# Nanobody design review: 6-carboxy-5,6,7,8-tetrahydropterin synthase

The target is 6-carboxy-5,6,7,8-tetrahydropterin synthase.

Target sequence: MSQIRITKQFSFETGHALFGYDGKCRNVHGHSYKLSVTVIGEPITEQGAVKLGMVIDFSDLKKIVKEEVVDVFDHATVFNKNTPHIELAKELMDRGHSVILADYQPTSENMVIDFAAKITARLPKNISLFSLRLQETESSFAEWFASDN

Starting nanobody, numbered sequentially rather than by an antibody scheme: QVQLQESGGGLVQPGGSLRLSCAASGFTDESDWFSWVRQAPGEGREWVSGIDDDSTFKDYADSVKGRFTIARDNVKNTLYLLMDSLKSDDTAVYYCAKNHHGIMGRPLPFIRSWGQGTQVTVSS

Predicted complex (target, then binder):
Amino acid sequence: MSQIRITKQFSFETGHALFGYDGKCRNVHGHSYKLSVTVIGEPITEQGAVKLGMVIDFSDLKKIVKEEVVDVFDHATVFNKNTPHIELAKELMDRGHSVILADYQPTSENMVIDFAAKITARLPKNISLFSLRLQETESSFAEWFASDN
Amino acid sequence: QVQLQESGGGLVQPGGSLRLSCAASGFTDESDWFSWVRQAPGEGREWVSGIDDDSTFKDYADSVKGRFTIARDNVKNTLYLLMDSLKSDDTAVYYCAKNHHGIMGRPLPFIRSWGQGTQVTVSS
């Protein structure tokens, strides 16, 4: 039985700030993130199946990733709630901005860990998350692989 | 799937108190945050209060600050809203809501699921 990887790519615009960082990322700023989601499974072989030949329908994968990640993070700003940034987050929320309160420093590394947990929880039991790639800039990205975790 | 069932509503006089409860099944499978949201007759839904997964962060709408207290019991998978000093303006259907992790339920479109609601009526 063949194990096949399939990948769908997504984009979203998200702001953040890194409390206590000694460089420019300590300021509130944004990135155009690109997220590649790779799942692995066997193509459906049951004759008569509506999804015959697919590992997962790309529209089903799209729904999961949009609901868990893209629609939540797009045009939102992420702060670490366990830092003084919580006060700025409250001010922005009171003024009607979309704010995400993370339990972690919102680096690409921590964000991709968070995304992996959220997507994994939604996948059908016969489909596994293989990897995520979260590209922060044209030249930098963080990756999560199931084999490493 | 999280399922939410509210209870504890009723008729109360101004200045009175009520405790709303929300039973959540599947609570232990997700570390999601929860909110209370209310809808007065003929009005849109209004966010009331939110709570994170371990109760370290709680927030309240200005209209209820100092009068309402949100709490959760992760052992019983139950969310609570303790309402004191009730006013006629608090009359509404109160909904328990599951948020995405990290979001207090504002704005409301980021709420993942809703209960059926419980009626609170404050009148003399």

All structures and effects on binding described here are computed, so they are plausible estimates rather than measurements.

## p.Asp52Asn

Asp52, in the binder's CDR2, forms a salt bridge with target Lys81. Asparagine keeps its shape and removes its charge. The variant ranks worse than the starting design, and the model cannot place it reliably on the target. The likely reason is that a neutral amide is a poorer partner for lysine than a carboxylate.

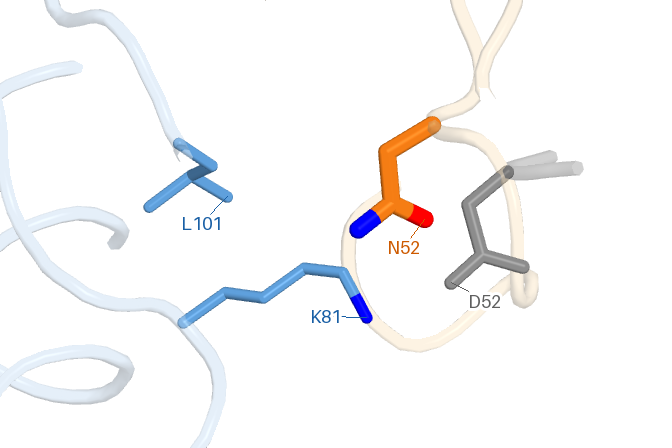
p.Asp52Asn near target Lys81 and Leu101, with the old side chain in gray, the new one in orange and target residues in blue. The close-ups each come from a single predicted structure, whose polar contacts are dashed; some don't hold up in repeat predictions, and the text doesn't count them.

## p.Trp33Thr/p.His100Pro

In the starting design, CDR1 Trp33 rests against target Lys81 and Leu101, while CDR3 His100 touches target Val72 and hydrogen-bonds to the Glu67 backbone. Replacing both is predicted to be damaging, and no dependable complex emerges. Threonine offers much less packing surface, and proline restricts the loop and cannot donate a hydrogen bond, so either could be responsible.

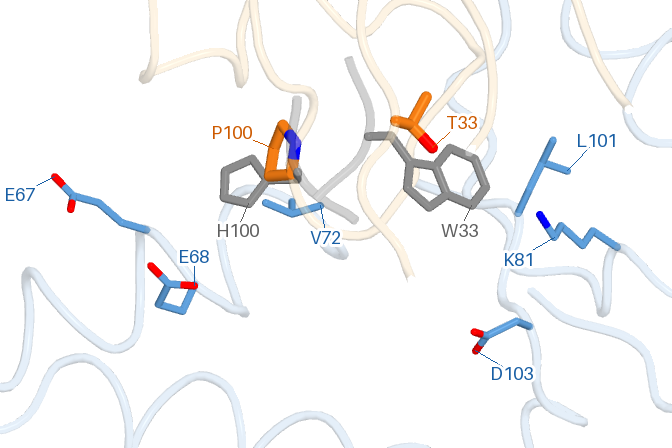
p.Trp33Thr/p.His100Pro with target Glu67, Val72, Lys81 and Leu101.

## p.Gly102Tyr

Gly102 in CDR3 makes a backbone-to-backbone hydrogen bond with target Leu101. With tyrosine here, the nanobody is less likely to bind, by the model, and its position is uncertain. A large ring may be hard to accommodate where the two backbones come so close.

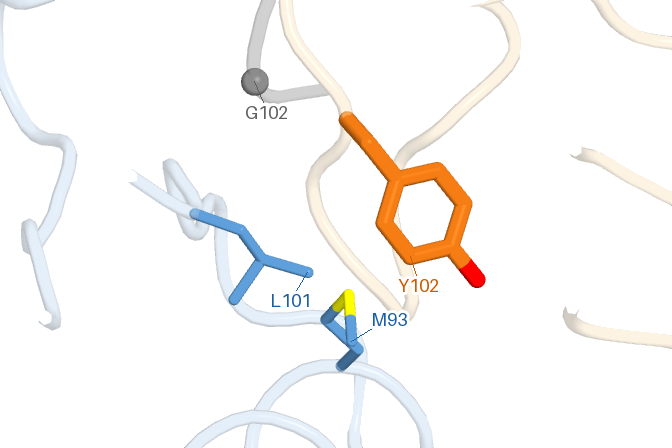
p.Gly102Tyr overlaid on the earlier design's pose, beside target Met93 and Leu101.

## p.Gly102Trp

The same binder glycine, paired with the backbone of target Leu101, becomes tryptophan. This is computed to be unfavorable, so the starting design stays. There is no trustworthy pose to inspect, but both aromatic results suggest a need for glycine's small size or conformational freedom.

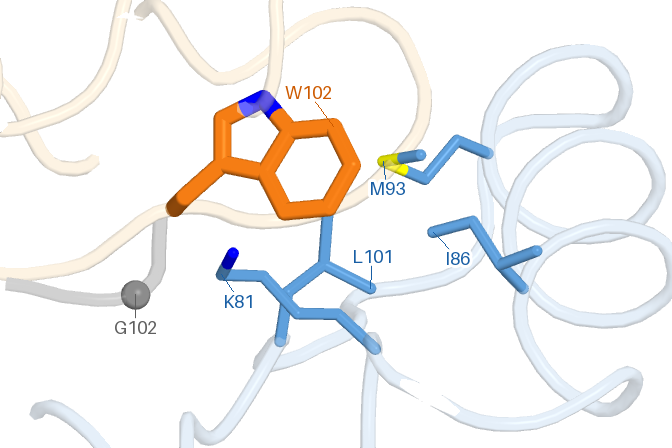
p.Gly102Trp overlaid on the earlier design's pose, with target Lys81, Ile86, Met93 and Leu101.

## p.Phe57Arg/p.Phe110Tyr

Phe57 in CDR2 lies against target Ile86, Lys90 and Leu101, whereas Phe110 in CDR3 only grazes target Asp71, Val72 and Ser98. The variant ranks worse and has no well-defined binding mode. Arginine would bring a positive charge to a largely nonpolar patch beside a lysine, a plausible cost that cannot be separated from the tyrosine's effect.

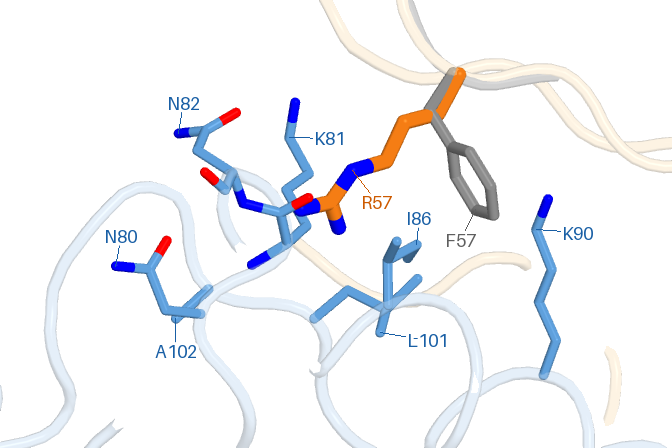
p.Phe57Arg overlaid on the earlier design's pose, near target Ile86, Lys90 and Leu101.

## p.Pro107Lys

Pro107 in CDR3 makes only glancing contact with target Ser98. With lysine in its place, predicted affinity rises, and this becomes the best design so far.

Lys107 settles against target Ser98, and contacts shift elsewhere. Binder Trp33 gains packing on target Asp103, and binder His100 both touches and hydrogen-bonds to target Glu68. Binder Gly102 loses its backbone bond to target Leu101. Since the lysine forms no salt bridge, the benefit may come from releasing proline's constraint and letting the loop reseat.

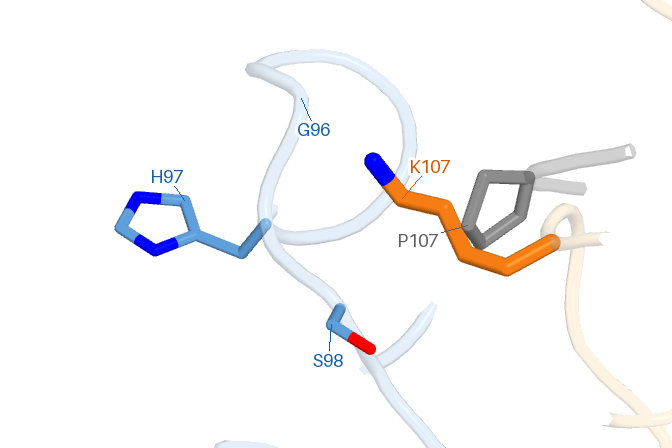
p.Pro107Lys beside target Gly96, His97 and Ser98.

## p.Gly105Ile

In the design carrying Lys107, CDR3 Gly105 lightly brushes target Met93 and Val99. Isoleucine here is predicted to be damaging. It packs against target Ile100, and binder His100 and Ile103 reach target Lys118. However, His100 gives up its hydrogen bond to the target Glu67 backbone and its packing on Glu68 and Val72. The added bulk seems to displace the loop from more useful contacts.

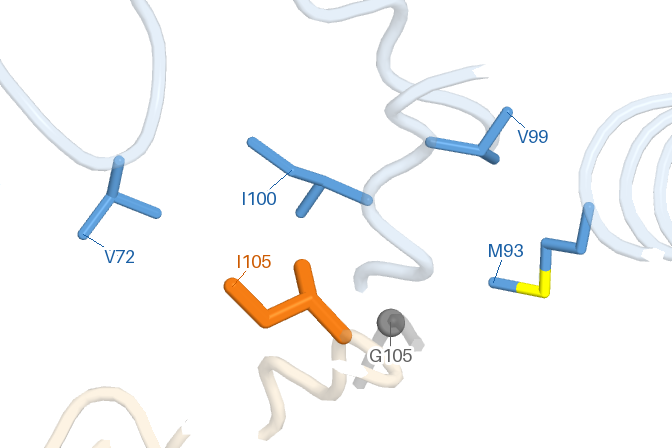
p.Gly105Ile among target Val72, Met93, Val99 and Ile100.

## p.Ile103Tyr

Ile103 in CDR3 now sits on target Ile100 and Ala102. The tyrosine variant ranks worse than the best design so far.

The ring keeps those contacts, adds target Val72, Phe73 and Tyr104, and hydrogen-bonds to Tyr104 and Asp114. Binder Asp53 also gains a salt bridge with target Lys81. Meanwhile, binder Trp33, Phe110 and Arg112 lose their packing on target Asp103, Val99 and Glu68, respectively. A richer set of local contacts apparently fails to repay losses across the interface.

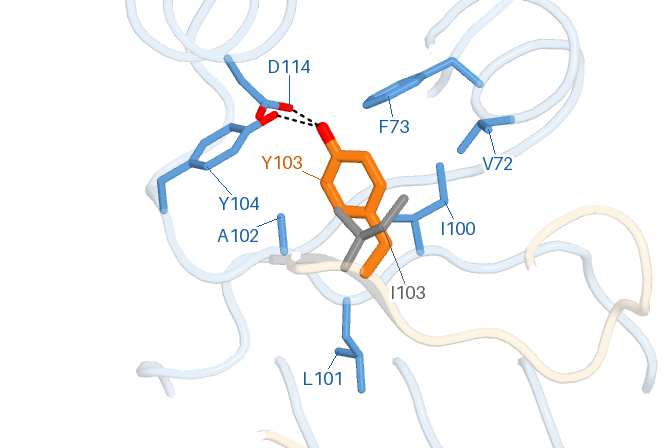
p.Ile103Tyr with target Val72, Phe73, Ile100, Ala102, Tyr104 and Asp114.

## p.Phe110His

With Lys107 in place, CDR3 Phe110 packs against target Val72, Val99 and Ile100. Histidine, a smaller and more polar ring, is predicted to be advantageous and is carried forward. His110 retains the Val72 and Ile100 contacts and adds none, so the contacts do not explain the gain.

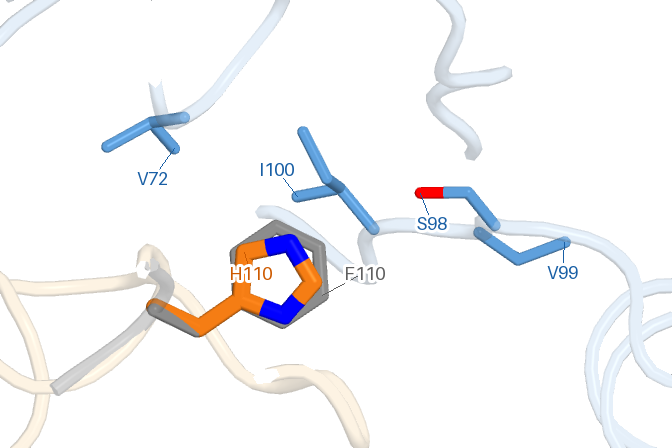
p.Phe110His beside target Val72, Ser98, Val99 and Ile100.

## p.Gly102Gln

In the design with Lys107 and His110, binder Gly102 pairs its backbone with that of target Asp103. On changing it to glutamine, predicted affinity falls sharply. Gln102 touches Asp103, but the backbone hydrogen bond is gone. That loss may deepen the drop, though giving up glycine's flexibility could carry a cost of its own.

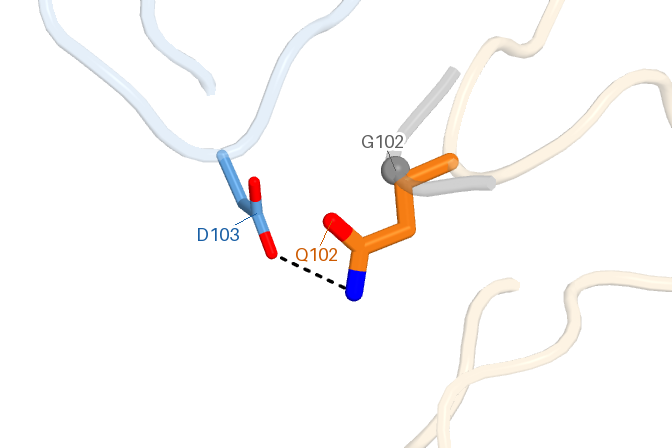
p.Gly102Gln next to target Asp103.

## p.Gly105Thr

Binder Gly105, in marginal contact with target Met93 and Val99, becomes a small, branched threonine. The variant ranks far worse.

Thr105 itself hardly engages the target. Binder Trp33 shifts from target Asp103 to Leu101, and binder Lys107 and His110 lose their packing on target Ser98 and Ile100. New polar contacts, from binder Asp53 to target Lys81 and from Lys107 to the target Asp71 backbone, do not compensate. As with isoleucine, a side chain here appears to disturb how the loop sits.

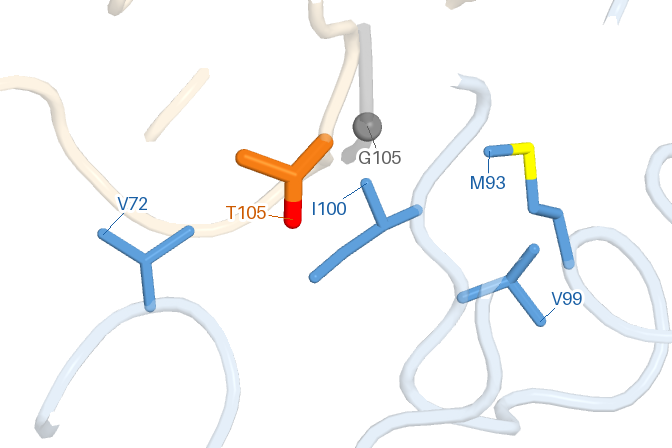
p.Gly105Thr with target Val72, Met93, Val99 and Ile100.

## p.Trp33Arg/p.Phe57Gly

Two binder aromatics change together: Trp33, which lies on target Lys81 and Asp103, and Phe57, which covers target Ile86, Lys90 and Leu101. The pair is computed to be unfavorable. Arg33 forms a salt bridge with Asp103 but sits near the positive Lys81, and Gly57 makes no consistent contact. Lost packing and charge repulsion could both contribute.

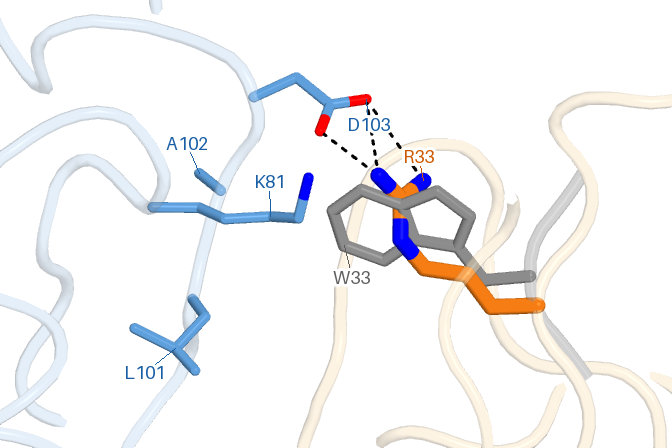
p.Trp33Arg near target Lys81, Leu101 and Asp103.

## p.Ile103Tyr/p.Arg106Val

In CDR3, Ile103 contacts target Ile100 and Ala102. Binder Arg106 lies along target Met93, hydrogen-bonds to its backbone and forms a salt bridge with Asp94, although the target's positive Lys90 is close. By the model, this variant is much less likely to bind, and it finds no convincing pose. Valine cannot reproduce arginine's polar contacts, which probably compounds the cost seen earlier for tyrosine alone.

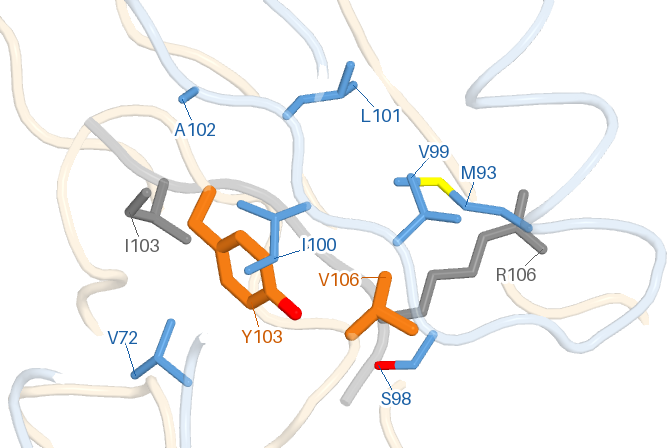
p.Ile103Tyr/p.Arg106Val overlaid on the earlier design's pose, with target Met93, Ile100 and Ala102.

## p.Asp52Glu/p.Ile103Tyr

Binder Asp52 packs against target Lys81 and pairs with its charge, while binder Ile103 rests on target Ile100 and Ala102. Enlarging both is predicted to be strongly damaging, and the complex is too uncertain to interpret. Glutamate's extra carbon might misplace the charge, but the accompanying tyrosine prevents a verdict on glutamate itself.

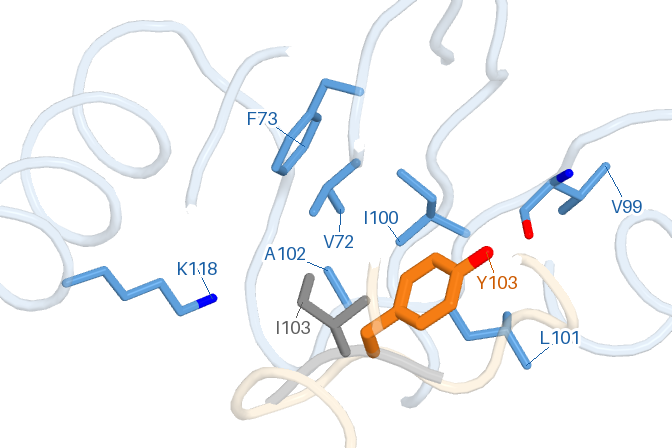
p.Ile103Tyr overlaid on the earlier design's pose, among target Val72, Phe73, Ile100 and Ala102.

## p.Asp59Leu

Asp59 in CDR2 forms a salt bridge with target Lys90. Leucine, similarly branched but nonpolar, ranks far worse. It touches target Met93, and binder Arg106 no longer sits near the like charge of Lys90. Neither apparent benefit rescues the variant, which suggests that the salt bridge matters more.

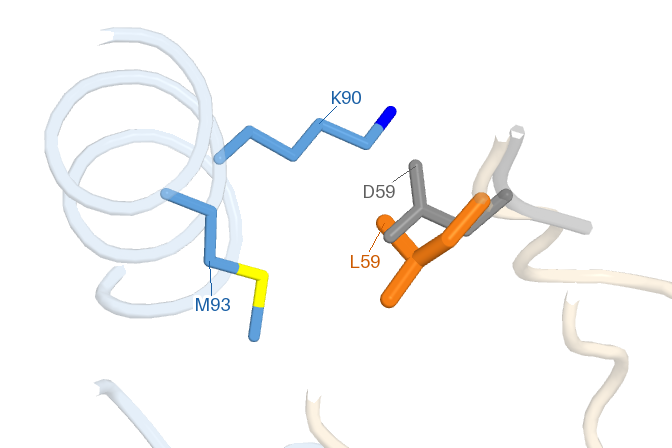
p.Asp59Leu beside target Lys90 and Met93.

## p.His101Pro/p.Gly102Gln

These CDR3 neighbors both hydrogen-bond through their backbones, His101 to target Lys118 and Gly102 to the backbone of target Asp103. The double change is predicted to be tolerated, ranking about level with the best design so far, and is not carried forward.

Both hydrogen bonds survive. Pro101 packs against target Lys118, while Gln102 touches target Asp103 and Tyr104 and hydrogen-bonds to Asp114. Binder Arg112 loses its packing on target Glu68 and its proximity to target Arg122. Since glutamine alone ranks far worse in this same design, proline seems to compensate, perhaps by shaping the backbone to accommodate it.

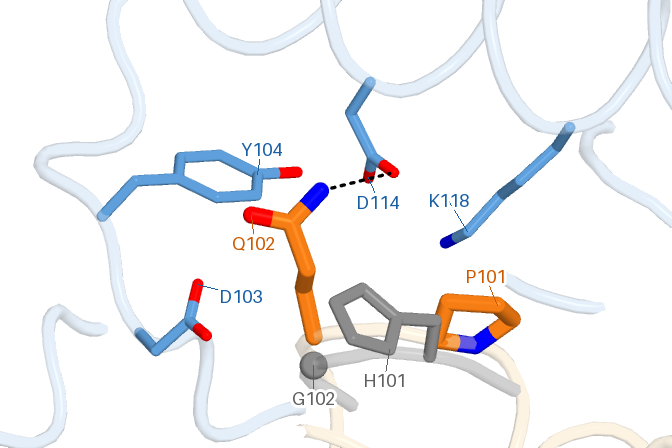
p.His101Pro/p.Gly102Gln with target Asp103, Tyr104, Asp114 and Lys118.

## p.Asp29Phe/p.Thr56Ser

Neither Asp29 in CDR1 nor Thr56 in CDR2 holds a consistent target contact in the best design so far. Changing both is computed to be favorable, and the pair is kept. Phe29 still has no stable partner, and Ser56 only skims target Lys81. The contacts offer no clear explanation, and neither change can be credited alone.

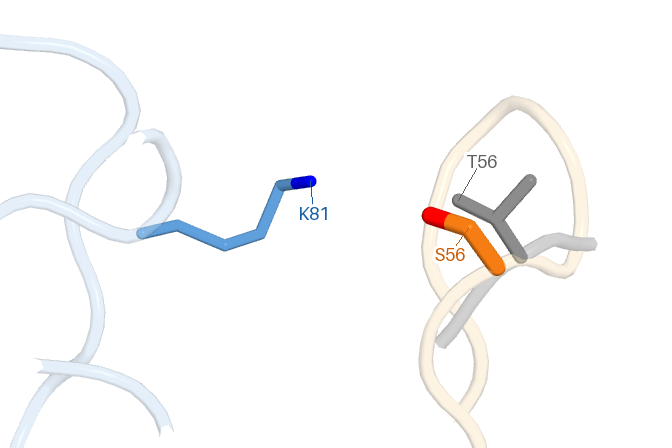
p.Thr56Ser near target Lys81.

## p.Gly102Gln, with Phe29 and Ser56 present

Binder Gly102 still bonds to the backbone of target Asp103 in the updated design. With glutamine here, predicted affinity falls. This time the backbone bond persists and Gln102 packs against target Asp103 and Tyr104, but binder Asp59 loses its packing on target Lys90. Preserving the hydrogen bond is evidently not enough, and glycine may also help the other loops sit well.

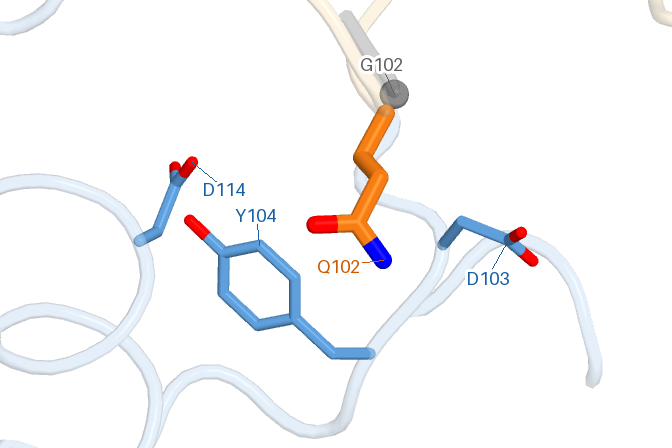
p.Gly102Gln beside target Asp103, Tyr104 and Asp114.

## Final design: p.Asp29Phe/p.Thr56Ser/p.Pro107Lys/p.Phe110His

The best design overall ranks far better than the start, and its interface is predicted with moderate confidence.

Final sequence: QVQLQESGGGLVQPGGSLRLSCAASGFTFESDWFSWVRQAPGEGREWVSGIDDDSSFKDYADSVKGRFTIARDNVKNTLYLLMDSLKSDDTAVYYCAKNHHGIMGRKLPHIRSWGQGTQVTVSS

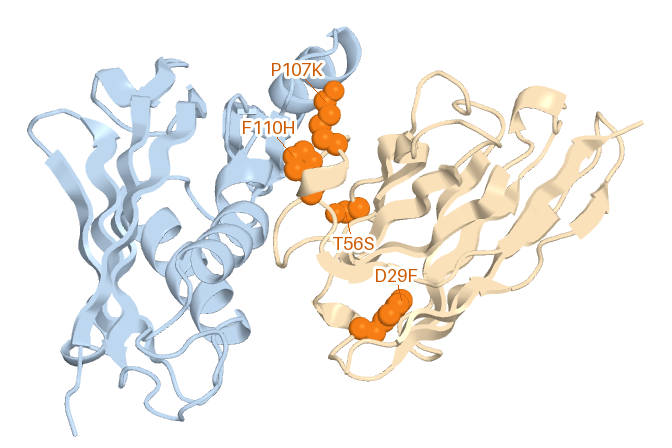
The final complex, with the target in pale blue, the binder in pale orange and side chains that differ from the start as orange spheres.

## What this target wants from a binder

The predictions favor a CDR3 that pairs with the target's backbone, here through binder Gly102 and Met104 against target Asp103 and Leu101. Medium-sized side chains suit the adjoining nonpolar surface, with binder Ile103 on target Ile100 and Ala102, and binder His110 on target Val72 and Ile100. Lysine is preferred to proline at binder position 107. Binder His100 and Arg112 engage target Glu68, and binder Arg106 engages target Asp94, although no variant changes any of these three alone.

Outside CDR3, the model favors acids opposite the target's lysines: binder Asp52 at Lys81 and binder Asp59 at Lys90. Binder Trp33 and Phe57 supply aromatic packing beside these pairs and appear worth keeping, on the evidence of double changes only.

The predictions argue against neutralizing either aspartate, placing tyrosine at binder position 103, or adding side chains at Gly102 or Gly105. Glutamine at 102 is tolerated only alongside proline at 101. Extra contacts at one position are a poor guide, since several variants gain them, lose others elsewhere and rank worse.